# Shaping a minibinder for a PIN domain protein

The target is a PIN domain-containing protein from Acetobacteraceae.

Target sequence: MSGKVIFDTNFLTYFSDAAGGFDFKPVDEFDTLEDRFDLLMEQLAASAKEVIIPAPVLAEVLAAKHANEENILSIISNEANIKISDFDKRQGIEFGCMYRSISRGPENRNSFKFDMLILTCARVEGVRTIYTADRNLKKKAQALGIRAISFQDLERPHEQKMQNPDLFSSIN

Starting binder: VPFAWYNLQRAGREVARVQSWLDMARAFLALHPGSDKADYARELIRRLERELERARREFERALREYLQ

Backbone model:
């Protein structure tokens, strides 16, 4: 069975070319999120990974003020290795168990619940890697032994694309 | 084919990127034919033309995969 990964809201937003702010700081002038994300997609394809979207994540993306629902759903349905994971009875039971076992602390209750919905999906689907820019989710995932990778953590491609030929640098 | 939609977007971006650089190199040569960089610009144009042809073929391949 091929491995599974989860995209959180920010990664699904970026993948579907939806408008959003993306937490990424380039290391140098040749470093772009676009190049790192393209490499990620190549790596996921090469290793036959399936991308799981928790239904709450889909809901959050579609609830954005200017979301194009038809376009986003079309993109997801056209990707054979992207699946929506429904919040069903099995996930409901696991959520209750996980929620009782983990201390919320000072975190906002709704934010904590949302993170727990994603982590529940990861546990039920057997996901060991979550892609997210959310620091609270990242901490919780790591505490459960789930790898969490942010935009900043994405690998840079080894070869650089031609971005600004010397001619243009010299004449501008 | 995994991520067919995404691959089509990626291929389209590459065509646009190479075409933009090619347009700029051609504009430079048209405006400055006597520049000491004119031979370099001609070499760059030939390279960009080959890259554009390759990018367009890749776009056509990605489009076919997406439409399957």
């Amino acid at each position: 069975m091929s491995g599974k990964v989860i995209f959180d809201t920010n990664f699904l937003t970026y993948f579907s070319d939806a408008a959003g702010g993306f937490d990424f700081k380039p290391v140098d002038e040749f470093d772009t999120l676009e190049d790192r994300f393209d490499l990620l997609m190549e790596q996921l394809a090469a290793s036959a990974k399936e991308v799981i979207i928790p239904a709450p994540v889909l809901a959050e993306v579609l609830a954005a003020k200017h979301a194009n629902e038809e376009n986003i759903l079309s993109i997801i349905s056209n990707e054979a290795n992207i699946k929506i994971s429904d919040f069903d009875k099995r996930q409901g039971i696991e959520f209750g168990c996980m929620y009782r076992s983990i201390s919320r602390g000072p975190e906002n209750r709704n934010s904590f619940k949302f993170d727990m919905l994603i982590l529940t999906c990861a546990r039920v689907e057997g996901v060991r890697t979550i892609y997210t820019a959310d620091r609270n989710l990242k901490k919780k995932a790591q505490a459960l032994g789930i790898r969490a990778i942010s935009f900043q953590d994405l690998e840079r491609p080894h070869e650089q694309k031609m971005q600004n030929p010397d001619l243009f640098s010299s004449i501008n | 084919v995994p991520f067919a939609w995404y691959n089509l977007q990626r291929a389209g971006r590459e065509v646009a990127r190479v075409q933009s650089w090619l347009d700029m190199a051609r504009a430079f040569l048209a405006l400055h034919p006597g520049s000491d960089k004119a031979d370099y610009a001609r070499e760059l144009i030939r390279r960009l033309e080959r890259e554009l042809e390759r990018a367009r073929r890749e776009f056509e391949r990605a489009l076919r995969e997406y439409l399957q």

Every structure here, and every gain or loss in binding, is a computational estimate rather than a measurement.

## The acidic patch and its hydrophobic neighbours

Is a design with R10F and R13Q predicted to improve on the starting binder?

Prediction: No, it is a large step backward. On the binder's first helix, Arg10 forms salt bridges with the target's Asp38 and Glu42, and Arg13 with its Glu34 and Asp38. The mutant cannot be placed reliably on the target. Removing both positive charges opposite this acidic patch is the likely cause, and the starting binder remains the working design.

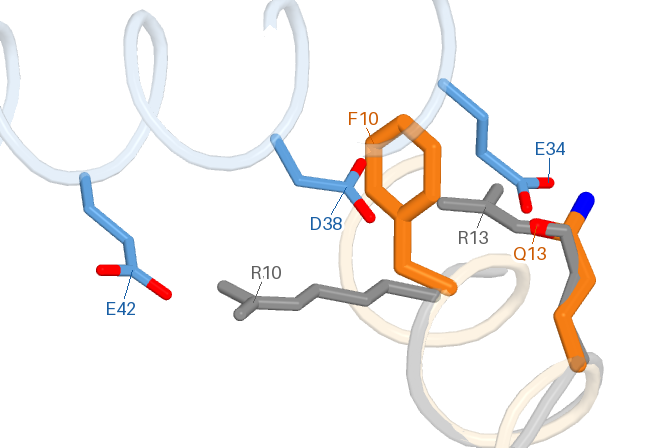
R10F and R13Q overlaid on the earlier pose, with old side chains in gray, new ones in orange, and target Glu34, Asp38 and Glu42 in blue. In every panel, a dashed line is a polar contact in that particular model; the discussion ignores those that don't recur across predictions.

Should F3L with Y6F bind worse than the working design?

Prediction: Yes, far worse. Phe3, in the binder's opening loop, nestles against target residues including Met41, Leu44, Ala45 and Val51. Binder Tyr6 lies against the target's Phe15, Phe37 and Met41 and hydrogen-bonds to its Asp38. The mutations look conservative, but one removes a ring and the other a hydroxyl, and no convincing complex emerges. Either loss could be responsible.

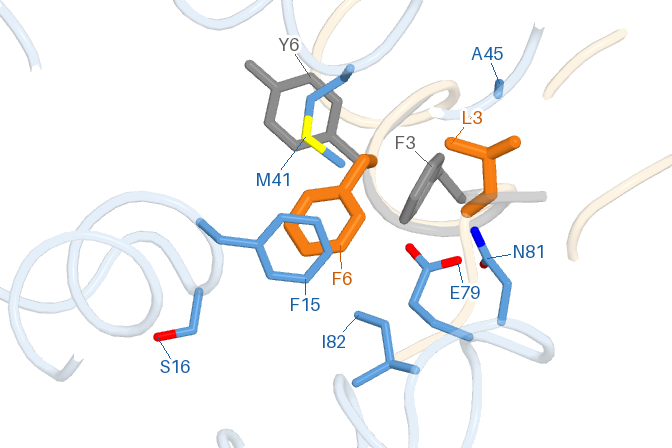
F3L and Y6F overlaid on the earlier pose, near target Phe15, Met41, Ala45 and Glu79.

## The target's C-terminal tail and Asn78

Do M24N and E60A leave the predicted affinity unchanged?

Prediction: No, affinity increases. Binder residue 24 touches Phe168 in the target's tail as either methionine or asparagine, while residue 60 has no lasting contact in either form. The binder's Leu31 and His32 now reach Phe168, and its Trp21 trades that contact for target Met162. The tail may sit better this way, though neither mutation can be credited alone. Both enter the working design.

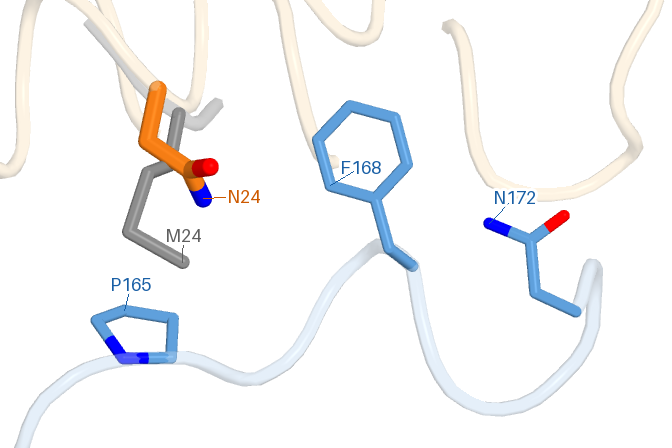
M24N beside target Pro165, Phe168 and Asn172.

Are R17N and Y66M expected to be an improvement?

Prediction: No, they are a major setback. Binder residue 17 has no stable contact in the working design or the mutant. On the binder's second helix, Tyr66 hydrogen-bonds to target Asn78, whereas methionine only rests against it. Binder Trp5 also turns to Asn78, giving up its packing against target Phe15 and Glu79, which may add to the cost.

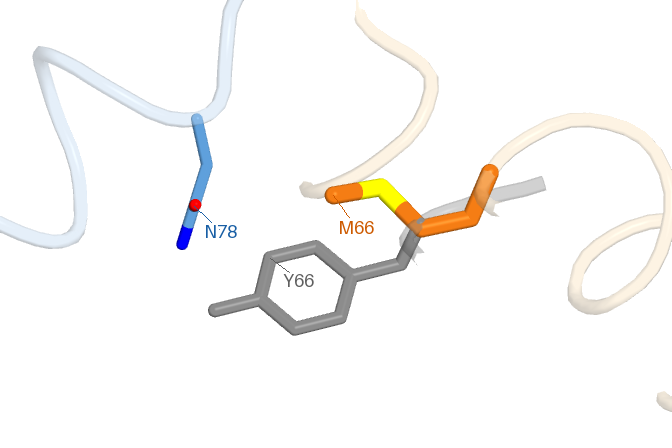
Y66M beside target Asn78.

Would W21D with Y40I be expected to weaken binding?

Prediction: Yes, binding is weaker. Binder Trp21 lies along target Met162, Gln163 and Asn164, while aspartate touches Phe168 instead. Binder Tyr40 meets target Leu167, a contact isoleucine does not keep, and binder Phe28 loses both Leu167 and Phe168. The two aromatic side chains probably give the tail a better surface to rest on.

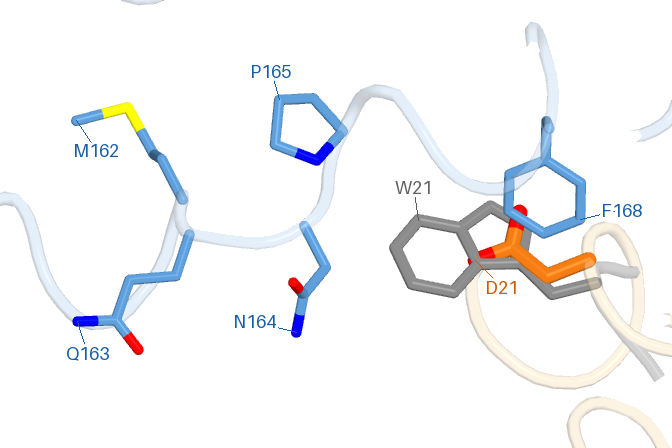
W21D with target Met162, Gln163, Asn164 and Phe168.

## Binder positions 3, 6 and 37

Does predicted affinity hold steady with Y6K and Y66S?

Prediction: No, it drops sharply. These binder tyrosines supply packing and hydrogen bonds, Tyr6 to target Asp38 and Tyr66 to target Asn78, and without them the model finds no dependable binding mode. Lysine might seem a good partner for Asp38, but it probably cannot replace a ring against the target's Phe15, Phe37 and Met41.

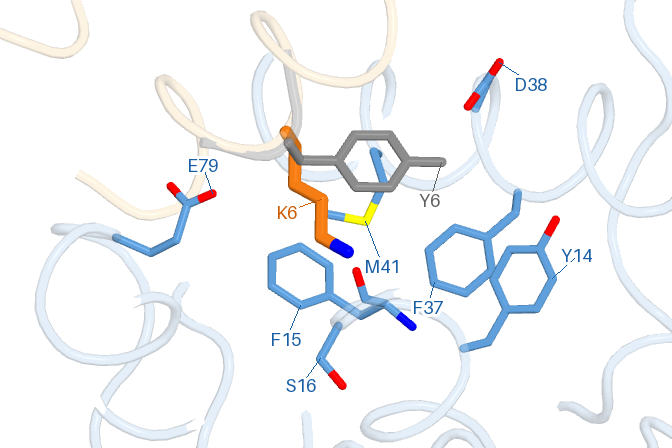
Y6K overlaid on the earlier pose, near target Phe15, Phe37, Asp38 and Met41.

Is F3N alone predicted to beat the working design?

Prediction: No, it falls far behind. Binder Phe3 sits in a largely hydrophobic pocket that includes target Met41, Leu44, Ala45, Val51 and Ile82. With asparagine there, the binder's placement becomes uncertain. This single mutation shows that position 3 matters in its own right, presumably because a small polar amide cannot fill the pocket.

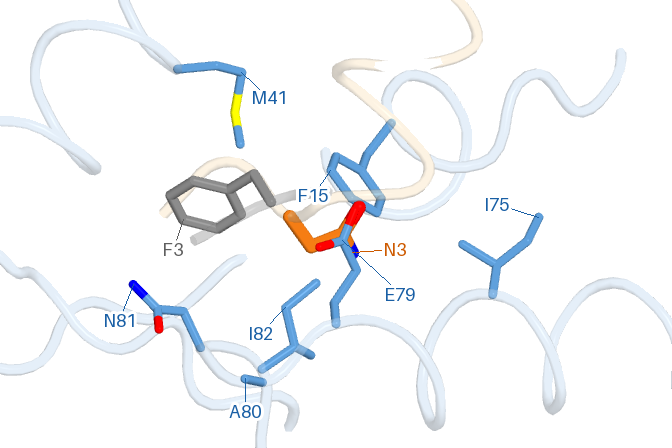
F3N overlaid on the earlier pose, near target Met41, Glu79, Asn81 and Ile82.

Should a design carrying R17F and K37L bind less well?

Prediction: Yes, much less well. Binder Arg17 has no regular partner in the working design, but Lys37 hydrogen-bonds to target Ser170 and the backbone of target Leu167. A leucine side chain cannot make such bonds. That may be why no reliable complex forms, although the new phenylalanine could also contribute.

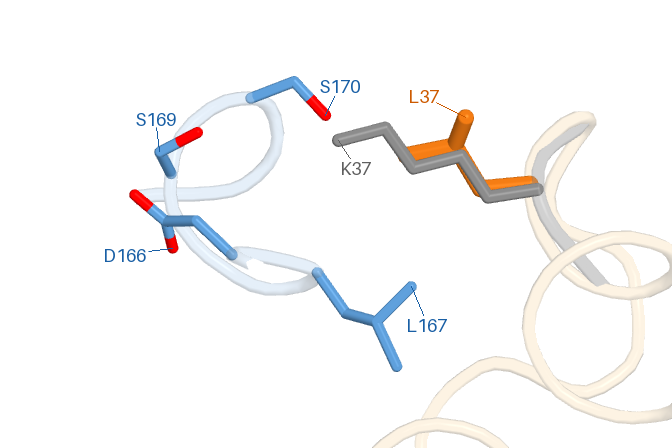
K37L overlaid on the earlier pose, near target Leu167 and Ser170.

Do Y6F and K37L together leave the modelled affinity intact?

Prediction: No, it falls steeply. The binder keeps a ring at position 6 but loses the hydroxyl suited to target Asp38, along with the lysine that bonds to the target's tail. Its position on the target is again unresolved. Both mutations have so far appeared only in pairs, so their separate costs are unknown.

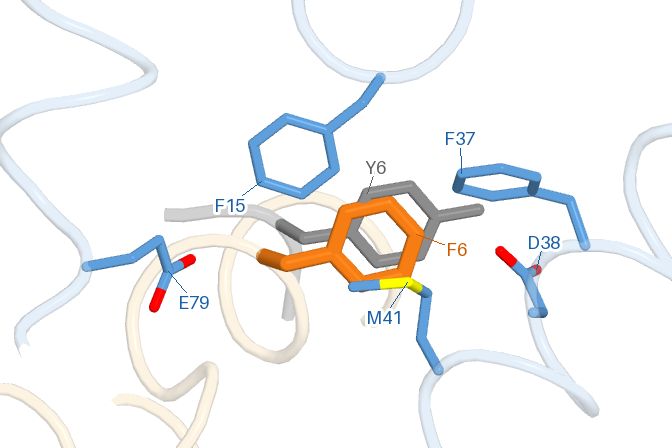
Y6F among target Phe15, Phe37, Asp38, Met41 and Glu79.

## In and around the binder's first helix

Does W21F come out as a predicted improvement?

Prediction: Yes, it is an improvement. Binder Phe21 keeps the contacts with target Gln163 and Asn164 but lets go of Met162, while binder Asp36 picks up target Asn172. A smaller ring may let the tail settle more comfortably, though the contacts do not fully explain the gain. W21F joins the working design.

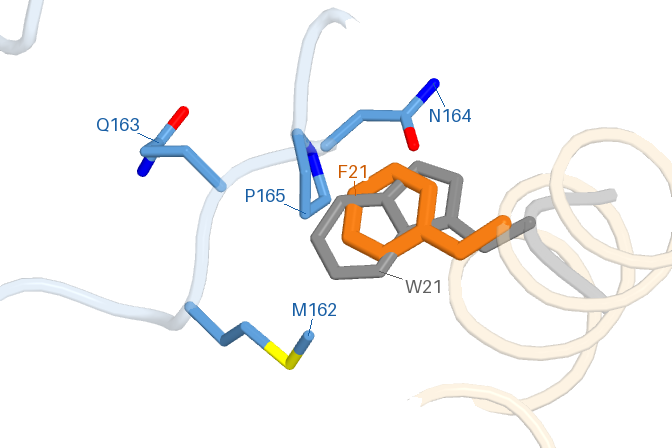
W21F against target Met162, Gln163, Asn164 and Pro165.

Should we expect poorer binding from F3M with R47L?

Prediction: Yes, far poorer. Binder Arg47 only grazes target Met162, whereas Phe3 fills the hydrophobic pocket and makes backbone hydrogen bonds to target Glu79 and Asn81. The mutant has no trustworthy docked arrangement. Position 3 is the likelier cause, which would suggest that a flexible hydrophobic chain is a poor substitute for the flat ring.

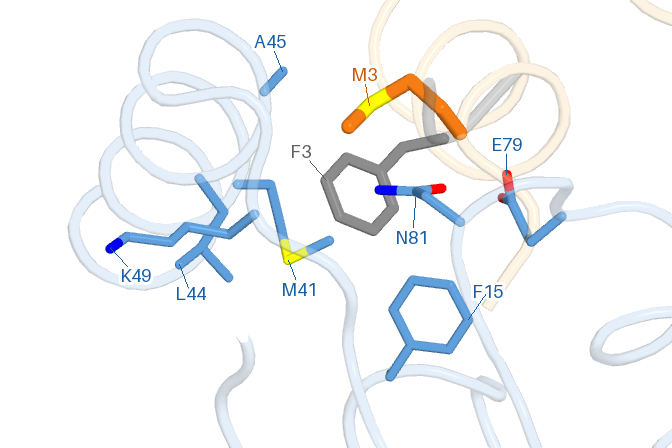
F3M overlaid on the earlier pose, near target Met41, Leu44, Ala45 and Glu79.

Is computed affinity unaffected by R10K and N24R?

Prediction: No, affinity drops. Binder Lys10 still touches target Asp38 but lacks arginine's salt bridges to Asp38 and Glu42. Binder Arg24 stays against target Phe168, yet the binder's His32 loses that residue and its Asp36 loses target Asn172. A new contact between binder Leu44 and target Leu167 apparently does not compensate. The cost could lie at either site.

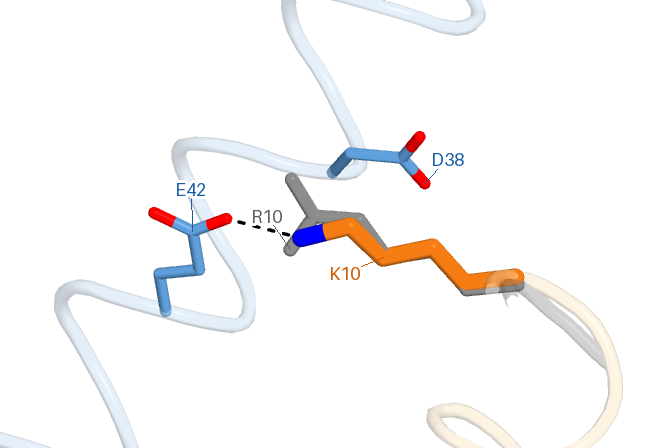
R10K facing target Asp38 and Glu42.

Is W5K predicted to be a step forward?

Prediction: No, it is a long step back. Binder Trp5 spreads across target Phe15, Ser16, Ile75 and Glu79, and its backbone hydrogen-bonds to Glu79. Lysine gives all this up and touches only target Asn78. The broad indole ring seems to suit this surface much better than a positive charge, even with a glutamate nearby.

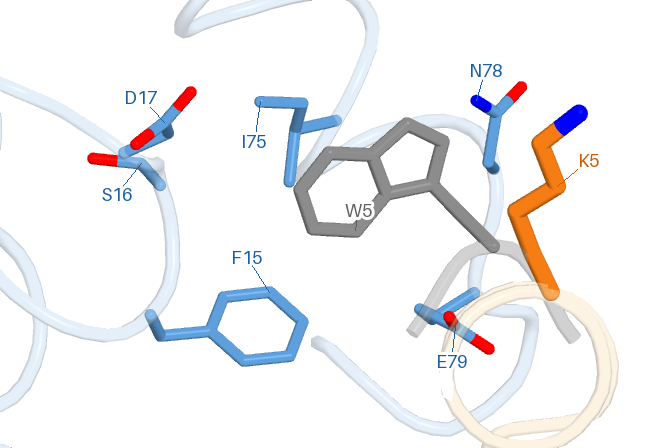
W5K near target Phe15, Ser16, Ile75, Asn78 and Glu79.

Should F21W with N24Q bind worse than the working design?

Prediction: Yes, worse. Back at binder position 21, tryptophan covers more of the tail, from target Met162 to Pro165. However, binder Gln24 hardly reaches target Phe168, and the binder's Arg17, His32 and Asp36 all lose tail contacts. More contact at one position may come at the expense of the fit elsewhere.

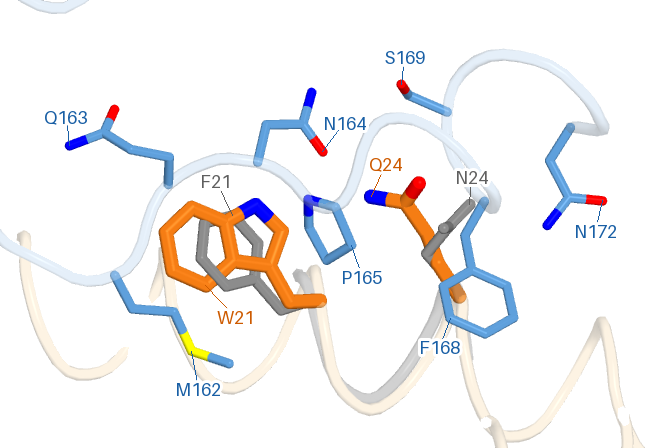
F21W and N24Q with target Met162, Asn164, Pro165, Phe168 and Asn172.

Do F21Y and N24L preserve the predicted affinity?

Prediction: No, it declines. Binder Tyr21 adds contact with target Met162 and a hydrogen bond to the Asn164 backbone, but binder Leu24 merely brushes target Phe168. Once more, the binder's His32 and Asp36 lose target Phe168 and Asn172. A looser hold on the end of the tail is a plausible explanation, and either mutation could produce it.

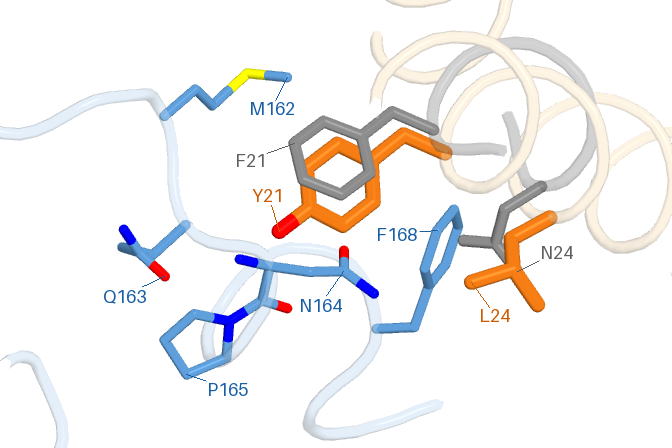
F21Y and N24L with target Met162, Gln163, Asn164 and Phe168.

## The two ends of the binder's first helix

Are F3Y and A4W predicted to make a better binder?

Prediction: No, a much worse one. The binder shifts on the target: its Tyr3 has no lasting contact, and its Trp4 meets target Phe95, whereas Ala4 makes a backbone hydrogen bond to target Glu79. The salt bridge from binder Arg10 to target Asp38 also goes. A hydroxyl in the hydrophobic pocket, extra bulk next door, or both may dislodge this segment.

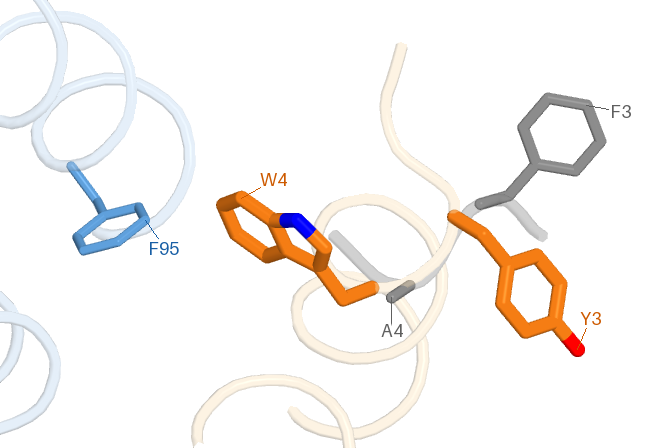
F3Y and A4W with target Phe95, the earlier binder overlaid on the variant's pose.

Is L31Y expected to weaken binding?

Prediction: Yes, greatly. Binder Leu31 rests against target Phe168, while tyrosine finds no stable partner. Binder Asp36 also loses target Asn172, and binder Phe3 loses its backbone hydrogen bond to target Asn81. The larger, more polar side chain probably fits poorly beside Phe168, with effects that spread along the interface.

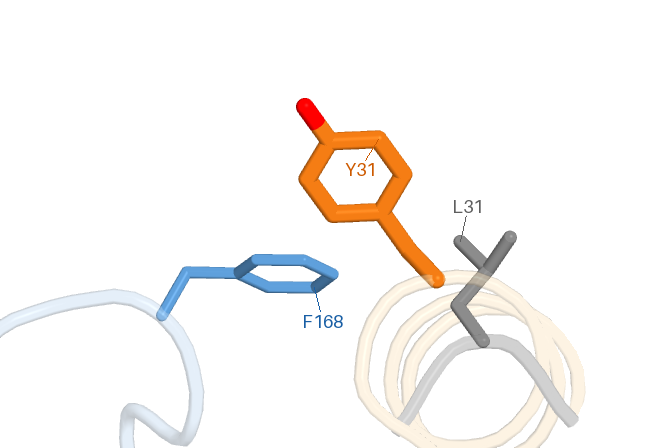
L31Y with target Phe168.

Does modelled affinity stay intact with Y6M and F28Y?

Prediction: No, it plunges. Methionine removes both the ring and the hydroxyl of binder Tyr6, while F28Y adds a polar group where binder Phe28 meets the hydrophobic target residues Leu167 and Phe168. Either change could be unfavorable, and with no credible bound structure their effects cannot be separated.

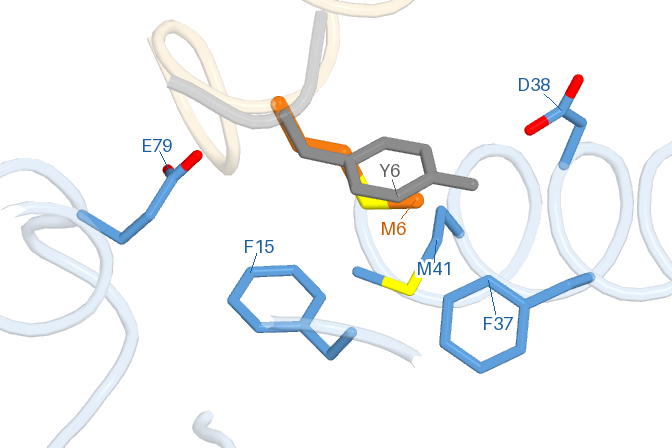
Y6M among target Phe15, Phe37, Asp38, Met41 and Glu79.

Is A4P with R10K predicted to improve on the working design?

Prediction: Yes, it is an improvement. Binder Pro4 presses against target Glu79 in place of alanine's backbone hydrogen bond. Binder Phe3 loses its backbone bonds too, but Pro2 gains new ones to the backbone of target Ala80 and Asn81. Binder Lys10 touches target Asp38 without arginine's salt bridges. Proline may stiffen the start of the helix in a helpful shape, although neither mutation is tested alone. Both are kept.

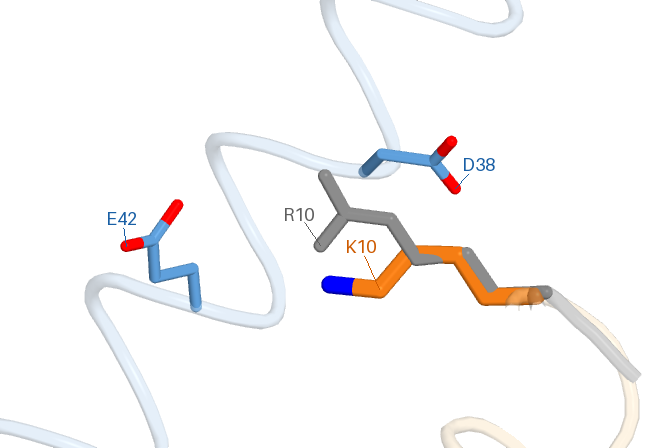
R10K opposite target Asp38 and Glu42.

## What this target wants from a binder

The best design overall carries A4P, R10K, W21F, M24N and E60A. It is predicted to bind far better than the starting binder, and its interface is modelled with confidence.

Final binder: VPFPWYNLQKAGREVARVQSFLDNARAFLALHPGSDKADYARELIRRLERELERARREFARALREYLQ

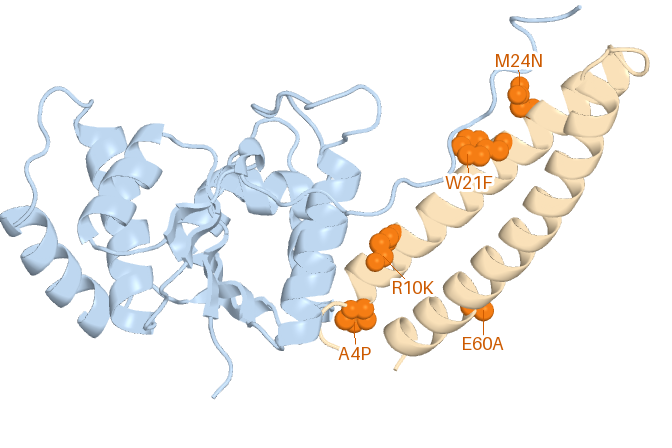
The final complex, with the target in pale blue, the binder in pale orange, and side chains that differ from the start as orange spheres.

The predictions favor an aromatic cluster near the binder's N-terminus. Phe3 fills the pocket around target Met41, Leu44 and Val51, Trp5 covers target Phe15 and Ile75, and Tyr6 combines ring packing with a hydrogen bond to target Asp38. Every design that alters this trio fares far worse, although only positions 3 and 5 are changed on their own. Beside the cluster, the best design has proline at position 4 and pairs its Pro2 backbone with target Ala80 and Asn81.

Opposite the acidic patch, the predictions favor keeping positive charge, with arginine at binder position 13 and arginine or, alongside Pro4, lysine at 10. Along the target's tail, they favor the binder's Phe21 over tryptophan and Leu31 over tyrosine. Binder Asn24, Phe28 and His32 help surround target Phe168, Tyr40 meets target Leu167, and Lys37 and Tyr66 hydrogen-bond to target Ser170 and Asn78, though the case for these rests on contacts and paired mutations.

The changes to avoid, by these predictions, are replacing any of the N-terminal aromatics, removing both positive charges at the acidic patch, and adding bulk that loosens the binder's hold on target Phe168.